Side-chain swaps in an antibody Fv against a Chitinophaga sorting domain protein

The starting design was an antibody Fv modelled against the strands and neighbouring loops of a secretion system C-terminal sorting domain-containing protein from an unclassified Chitinophaga. Every structure and change in binding described here was computed, and none was checked by measurement.

Target, possibly one domain of the protein: MNILRLHTQSKLERMMSCQPSILAIQSFRQEADMIEVSAYPNPVSDVLYFDLKHKMGNYTDKVVRAATLTNLEGQLLYQKLFTKGDEYRINIPVALRGMFILKLTDNDGEIHTKKILINKEL

Starting design: VH: EVQLVESGGGLVQPGGSLRLSCVASGLTSDNSVASWVRQAPGKGLEWVSAILIFTEITYYSDSVKGRFTISRDSSMNTLYLQMDSLRVEDTAVYFCARIRDKGDELDYPLNQPLDYWGQGTLVTVSS VL: QSVVTQPPSVSAAPGQKVTISCSGGSFGSSLSSVSWYQQLPGTAPKLLIYDNNKRPSGIPDRFSGSKSGTSATLDITGLQTGDEADYYCGTWDSSLDAWVFGGGTKLTVL

In silico complex, binder last:
């Protein structure tokens, strides 16, 4: 059994600096590294669906709290917040096409990213 | 009703520091953008900084970049502006502003109008 | 092309109409959204017009806005002495990663 502990990126590190175990900190960061973004369809035109998945296919209790879209220059185009039970989807703003970055903020405040191609059919 | 109240203004010497606060009440969503806008005596409005309250994505005008830091507390009801390396030209009334509630989907967050304004707090930078 | 220009002042008699212009390259995108702000003497700004031509609740319909190309206008009809204020247009300029205001227009009601 993995002995990973619940964490938030900044708060847990401060709490653990009082009496942290090195193993607990390492396990915490290794768990974050095993989470990837599943986003489809990619390319997308209207509605993008996504989730946070474990790279090895294991179950994860990571949930999405926010999604943002930025272009490659960093311009912020869209933000959606999520609560428990919400379907993880966003509506693509009508003016967008090209390459964008999807950023998902999870329940621990960690950021997960994926490049997406927005292709408005000709 | 949404209300915004700034505090923390005062007199400070050039090179000094000051932290402004803005306490919000009546807000219904953390899917929001908060801004600082300043007005030097007898002058027009100048945008200073903005933050997406939930995700903490931040923006700064070139005139304050590297000297000012926008942030918010964990409750998301208090906005801060940490002002370091203050200059005489930073003398102004500082307003906080917020967009209206747009629900869970927020298109072009920075393009939204500044719906709510506080009454401002005066910062005077003088030797 | 991010300069946003407003006339420094306009005036008219009570009951008359004024038009305040606002222009600049920041308005050239079809996605640009112009808002107008009224600042009465000694007070905070107040949102007057958003999304180019929409009024928030409580703003009378004698205030109206429009946008065409790189130009926006605020029309005020039936002028009242209580309309004496500074008026600012504003928008986000994505090329600057900054919000930009016009320089402001002082309205005097003679």
């Amino acid at each position: 059994m993995n002995i990973l502990r619940l964490h938030t990126q900044s708060k847990l590190e401060r709490m653990m600096s009082c009496q942290p175990s090195i193993l607990a900190i390492q396990s915490f960061r290794q768990e974050a590294d095993m989470i990837e973004v599943s986003a489809y369809p990619n390319p997308v035109s209207d509605v993008l669906y996504f989730d946070l998945k474990h790279k090895m296919g294991n179950y994860t209790d990571k949930v999405v709290r926010a999604a943002t879209l930025t272009n490659l220059e960093g311009q912020l185009l869209y933000q959606k917040l999520f609560t428990k039970g919400d379907e993880y989807r966003i509506n693509i703003p009508v003016a967008l096409r090209g390459m964008f970055i999807l950023k998902l903020t999870d329940n621990d405040g960690e950021i997960h990213t994926k490049k997406i191609l927005i292709n408005k059919e000709l | 009703e949404v209300q915004l109240v700034e505090s923390g203004g005062g007199l400070v010497q050039p090179g000094g520091s000051l932290r402004l606060s803005c306490v919000a009440s009546g807000l219904t969503s953390d899917n929001s953008v908060a801004s600082w806008v300043r007005q030097a005596p007898g002058k027009g409005l100048e945008w200073v900084s903005a933050i997406l309250i939930f995700t903490e994505i931040t923006y700064y005008s070139d005139s304050v970049k590297g000297r000012f830091t926008i942030s918010r507390d964990s409750s998301m009801n208090t906005l801060y502006l940490q002002m370091d390396s203050l200059r005489v030209e930073d003398t102004a009334v500082y307003f906080c502003a917020r967009i209206r509630d747009k629900g869970d989907e927020l298109d072009y967050p920075l393009n939204q109008p500044l719906d709510y304004w506080g009454q401002g707090t005066l910062v005077t930078v003088s030797s | 092309q991010s300069v946003v220009t407003q006339p420094p002042s306009v005036s008219a008699a009570p009951g008359q109409k004024v038009t305040i212009s606002c222009s600049g390259g920041s308005f050239g995108s079809s996605l640009s959204s112009v808002s107008w702000y009224q600042q009465l003497p000694g007070t905070a700004p107040k949102l007057l017009i958003y999304d180019n031509n929409k009024r928030p609740s409580g703003i009378p319909d004698r205030f109206s806005g429009s946008k065409s190309g790189t130009s926006a206008t605020l029309d005020i009809t039936g002028l009242q002495t209580g309309d004496e204020a500074d008026y600012y247009c504003g928008t986000w300029d994505s090329s600057l990663d900054a919000w930009v205001f016009g320089g402001g227009t002082k309205l005097t009601v003679l």

Numbering runs sequentially along each chain. In CDR-H3, heavy-chain Asp104, Leu106 and Tyr108 formed backbone-to-backbone hydrogen bonds with target Leu81, Gln79 and Leu77, respectively. Heavy-chain Glu105 made a salt bridge to target Lys80. CDR-H1 and CDR-H2 gathered around target Gln79 and Leu81, while light-chain Ser94 rested on target Gln75. Each round began from the best design so far, called the parent sequence.

1. The first round put tryptophan in place of heavy-chain Asp104, arginine for heavy-chain Pro109, leucine for heavy-chain Ile57 and lysine for light-chain Leu31. The proline had lain against target Leu76 and Tyr78. These swaps were predicted to compromise affinity severely and were dropped. No reliable pose emerged. A charge on that hydrophobic patch may have hurt, but no swap was isolated.

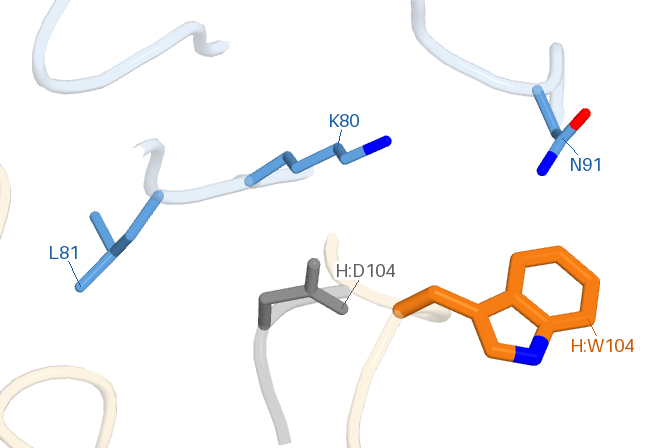
Tryptophan for heavy-chain Asp104, laid onto the parent's pose, with the old side chain gray, the new one orange and target Lys80, Leu81 and Asn91 blue. In every panel, a dashed line is a polar contact in that particular model; only those that persist from model to model count as bonds in the text.

2. Tyrosine replaced heavy-chain Thr55, which had hydrogen-bonded to target Gln79, and proline replaced heavy-chain Tyr108, which had touched target Leu77 and Pro93. As for this pair, the binder ended up binding far worse in the prediction, and the parent sequence stood. The pose was uncertain. Proline lacks an amide hydrogen and might have disrupted the backbone pairing, though the added bulk at heavy-chain position 55 was also suspect.

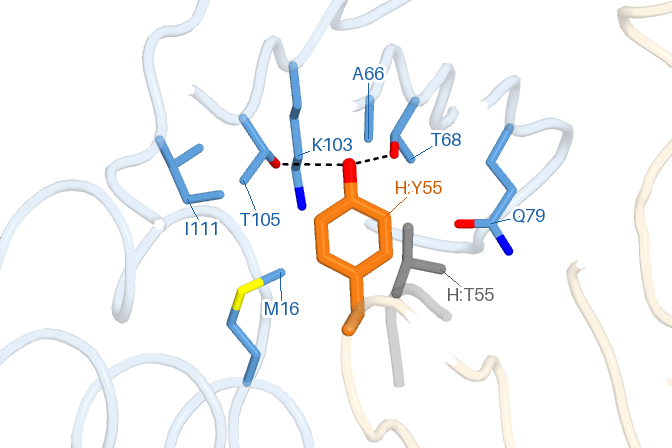
Tyrosine for heavy-chain Thr55, with target Ala66, Thr68, Gln79 and Thr105.

3. Asparagine went in place of heavy-chain Asp104, which had paired with target Leu81 while sitting near the like charge of target Asp86. The predicted outcome was a tighter binder, which became the parent sequence. Asparagine kept the backbone bond and a similar shape, so the gain probably came from relieving charge repulsion.

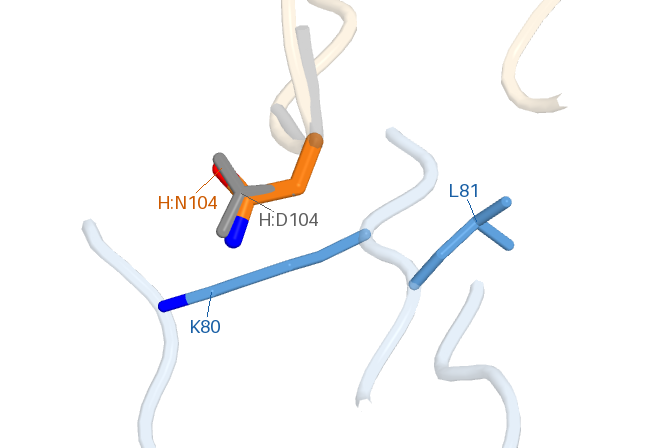
Asparagine for heavy-chain Asp104, with target Lys80 and Leu81.

4. Valine replaced heavy-chain Glu56, which had no lasting contact, and leucine replaced heavy-chain Asp107, which had leaned on target Tyr78. The swaps boosted predicted affinity, and both were kept. The leucine reached target Pro93, while the valine found no partner. Heavy-chain Tyr108 left target Pro93, and heavy-chain Glu105 lost a hydrogen bond to target Asn91. Nonpolar packing, reduced negative charge or both could have outweighed those losses.

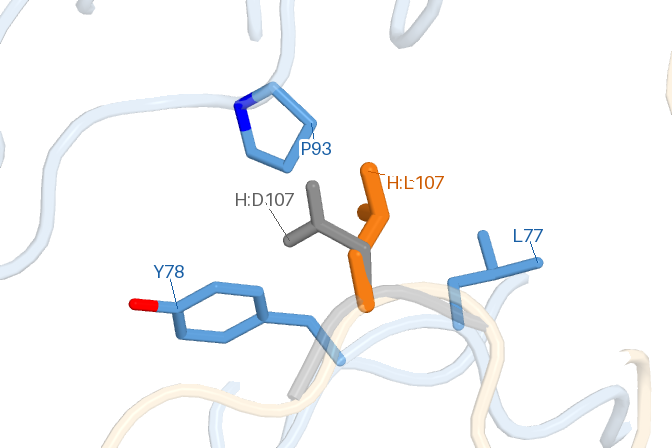
Leucine for heavy-chain Asp107, with target Leu77, Tyr78 and Pro93.

5. Arginine replaced heavy-chain Glu105, the partner of target Tyr78 and Lys80, and aspartate replaced light-chain Ser94, beside target Gln75. With these swaps, the binder ended up with far worse computed binding, and neither was retained. It could not be placed reliably. Turning a salt bridge into two facing positive charges was a plausible cause, although the light-chain swap may have contributed.

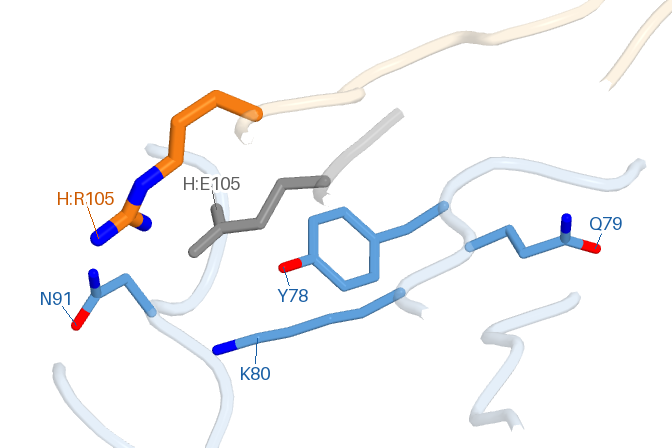
Arginine for heavy-chain Glu105, laid onto the parent's pose, with target Tyr78, Gln79, Lys80 and Asn91.

6. Glycine went in place of heavy-chain Tyr108, which had both bonded to and packed against target Leu77. The prediction was a looser binder than the parent sequence, which stayed. The backbone bond survived, but the packing vanished. Losing the side chain, or making the loop more flexible, probably accounted for the cost.

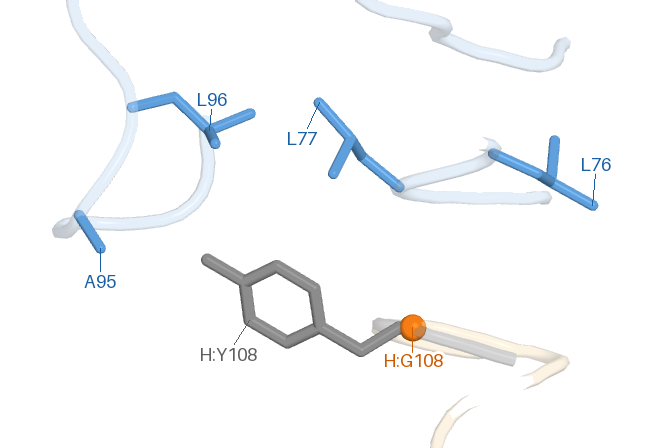
Glycine for heavy-chain Tyr108, with target Leu76, Leu77, Ala95 and Leu96.

7. This round put alanine in place of heavy-chain Thr55, histidine for heavy-chain Tyr108, glutamate for heavy-chain Asp115 and asparagine for light-chain Asp97. The threonine had engaged target Gln79 and the tyrosine target Leu77; neither aspartate had a steady contact. The swaps were predicted to boost affinity, and all were carried forward. The alanine's backbone bonded to target Thr105, the histidine preserved the backbone pairing, and the asparagine grazed target Gly74. Heavy-chain Ser32 took over target Gln79 and Leu81 from heavy-chain Asn31, heavy-chain Ile57 settled on target Thr68, and heavy-chain Phe54 left target Ala66. The small alanine may have allowed this rearrangement, but the credit belonged to the group.

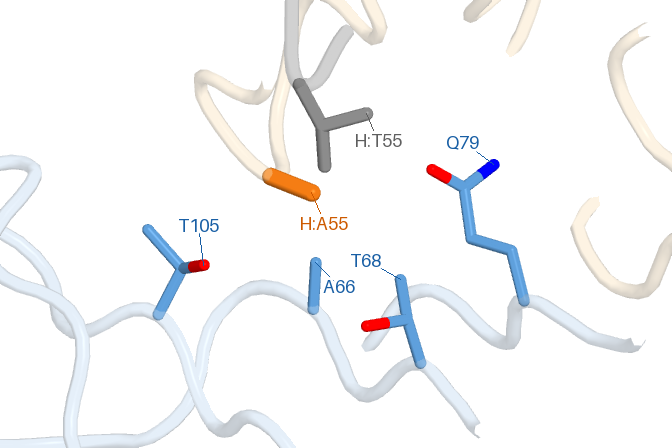
Alanine for heavy-chain Thr55, with target Ala66, Thr68, Gln79 and Thr105.

8. Glycine replaced heavy-chain Asp30 in CDR-H1, which had only brushed target Leu81. As for this swap, the modelled binder ended up binding about as well as before, and the parent sequence stood. Glycine made no steady contact, and packing lapsed between heavy-chain Ser32 and target Leu81 and between heavy-chain Pro109 and target Gln79. Those contacts apparently mattered little.

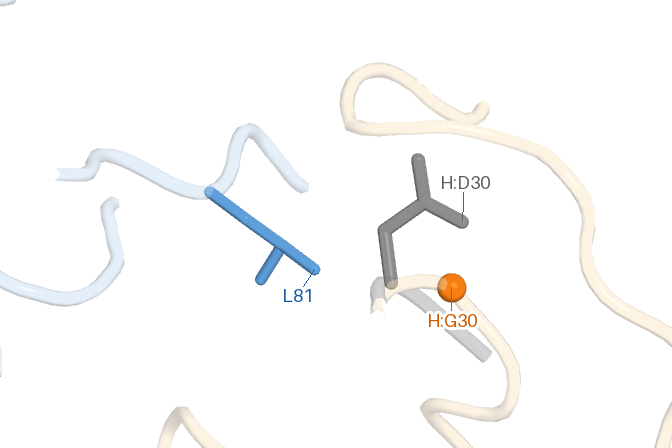
Glycine for heavy-chain Asp30, with target Leu81.

9. Leucine went in place of heavy-chain Asn104, the backbone partner of target Leu81. The computed outcome was a binder on par with the parent sequence, so asparagine stayed. Leucine kept the bond and added packing against the same residue. That two such different neutral side chains fared alike suggested that shedding aspartate's charge had been the useful change.

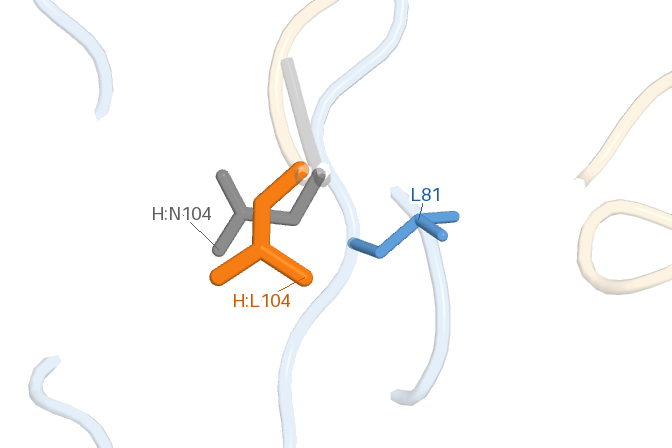
Leucine for heavy-chain Asn104, with target Leu81.

10. Phenylalanine replaced heavy-chain Leu52, tryptophan heavy-chain Tyr59, asparagine heavy-chain His108 and arginine light-chain Asn97. The first two positions had met target Leu76, the third had paired with target Leu77, and the fourth had grazed target Gly74. The swaps sharply compromised predicted affinity and were discarded. Larger rings might have crowded target Leu76, but there was no dependable pose to show it.

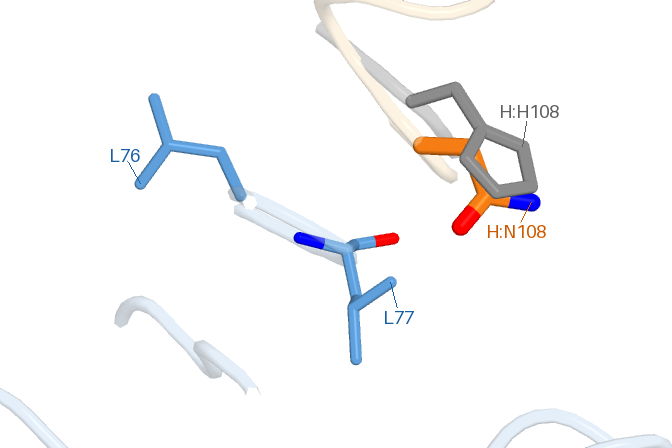
Asparagine for heavy-chain His108, with target Leu76 and Leu77.

11. Four heavy-chain swaps came together: leucine for Phe54, glutamine for Asn104, serine for His108 and asparagine for Leu110. The first two positions had contacted target Leu81, and the others target Leu77 and Leu76, respectively. The binder ended up binding far worse in the model and was set aside. The new leucine touched target Arg65 and Leu81, and the glutamine added a hydrogen bond to target Asp86. However, the asparagine scarcely reached target Leu76, and heavy-chain Ser32 lost its contacts. Both swapped backbone partners kept their bonds, so poorer hydrophobic cover was one possible explanation.

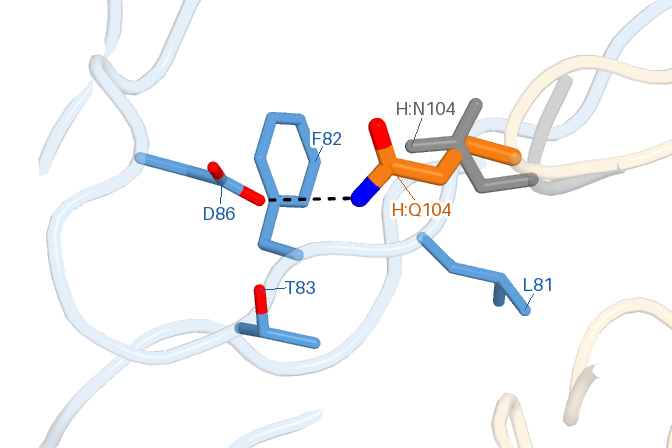
Glutamine for heavy-chain Asn104, with target Leu81, Phe82, Thr83 and Asp86.

12. The heavy-chain swaps here were phenylalanine for Leu52, threonine for Ile57, phenylalanine for Tyr59 and tyrosine for Leu106. The three CDR-H2 residues had lain by target Leu76 or Thr68, and the CDR-H3 leucine had paired with target Gln79. The prediction was a far looser binder, and the parent sequence remained. No trustworthy pose was obtained. Phenylalanine at heavy-chain position 52 had now accompanied two large losses, which was suggestive but not proof.

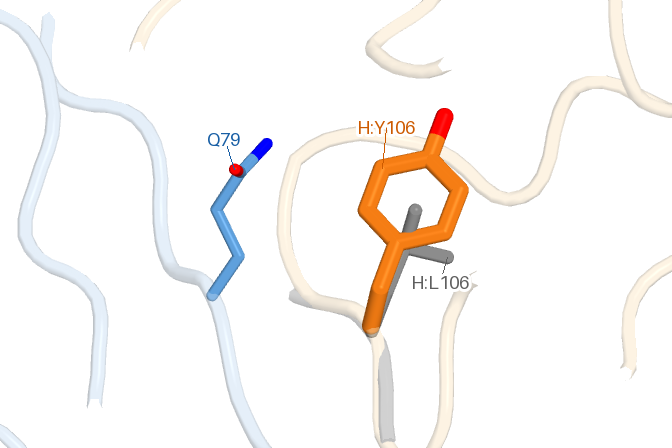
Tyrosine for heavy-chain Leu106, with target Gln79.

13. Phenylalanine alone went in place of heavy-chain Tyr59, which had skimmed target Leu76. The swap was predicted to leave affinity about unchanged and was not adopted. The ring now packed against that leucine without evident benefit. The hydroxyl seemed dispensable, and the previous round's loss probably involved its other swaps.

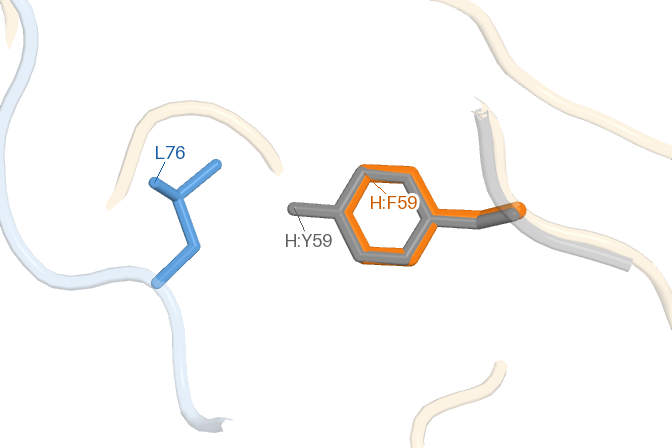
Phenylalanine for heavy-chain Tyr59, with target Leu76.

14. Histidine replaced heavy-chain Ala55, whose backbone had bonded to target Thr105, and tyrosine returned in place of heavy-chain His108, opposite target Leu77. As for this pair, predicted binding ended up far worse, and both were dropped. The new histidine touched target Thr68, Gln79 and Thr105, and the tyrosine packed against target Leu77 and Leu96. Yet the pose moved, and heavy-chain Ser32 and Ile57 lost their contacts. Since earlier parents had accommodated the tyrosine, bulk at heavy-chain position 55 seemed the likelier cause.

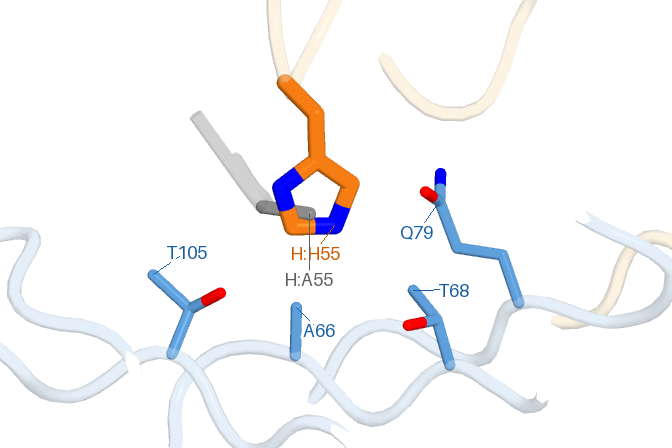
Histidine for heavy-chain Ala55, with target Ala66, Thr68, Gln79 and Thr105.

15. Aspartate went in place of heavy-chain Leu106, which had held target Gln79 through its backbone. The computed outcome was a looser binder than the parent sequence, so leucine stayed. The bond persisted, but the Fv shifted: heavy-chain Phe54 took target Thr105 from heavy-chain Ala55, and heavy-chain Ile57 left target Thr68. The local contact did not explain the loss; aspartate's charge or its low preference for strands may have been responsible.

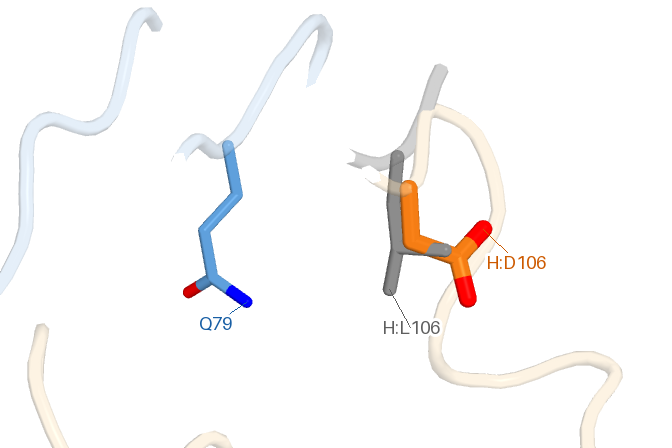
Aspartate for heavy-chain Leu106, with target Gln79.

The best design overall came from round 7 and was predicted to bind far better than the start, in a confidently modelled pose. It carried heavy-chain Ala55, Val56, Asn104, Leu107, His108 and Glu115, with light-chain Asn97.

Final design: VH: EVQLVESGGGLVQPGGSLRLSCVASGLTSDNSVASWVRQAPGKGLEWVSAILIFAVITYYSDSVKGRFTISRDSSMNTLYLQMDSLRVEDTAVYFCARIRDKGNELLHPLNQPLEYWGQGTLVTVSS VL: QSVVTQPPSVSAAPGQKVTISCSGGSFGSSLSSVSWYQQLPGTAPKLLIYDNNKRPSGIPDRFSGSKSGTSATLDITGLQTGDEADYYCGTWDSSLNAWVFGGGTKLTVL

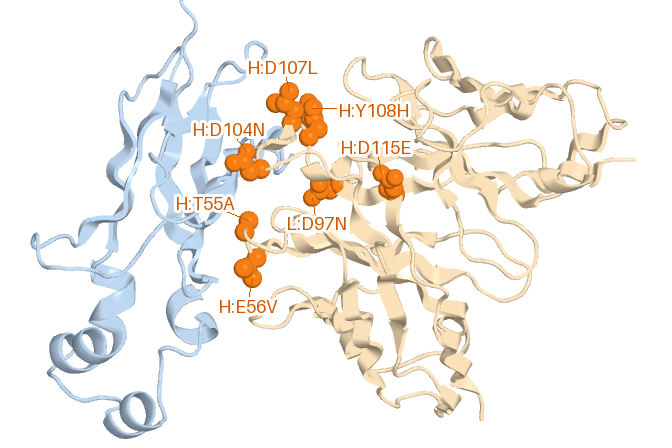
The whole final complex, with the target pale blue, the binder pale orange and side chains that differ from the start as orange spheres.

The predictions favored a CDR-H3 that paired its backbone with target Leu81, Gln79 and Leu77 through heavy-chain positions 104, 106 and 108. Single swaps there supported neutral asparagine or leucine at 104, leucine over aspartate at 106, and a ring over glycine at 108, where histidine also served in the best design.

Contacts and grouped swaps gave less certain support to heavy-chain Glu105 beside target Lys80, a small residue at heavy-chain position 55, and nonpolar side chains at heavy-chain positions 52, 54, 57, 107, 109 and 110, covering target Thr68, Leu76, Tyr78, Leu81 and Pro93. The models disfavored negative charge near target Asp86 and, more tentatively, positive charge facing target Lys80, proline at heavy-chain position 108, rings at heavy-chain positions 52 and 55, and polar residues over target Leu76. Extra contacts alone did not ensure better predicted binding.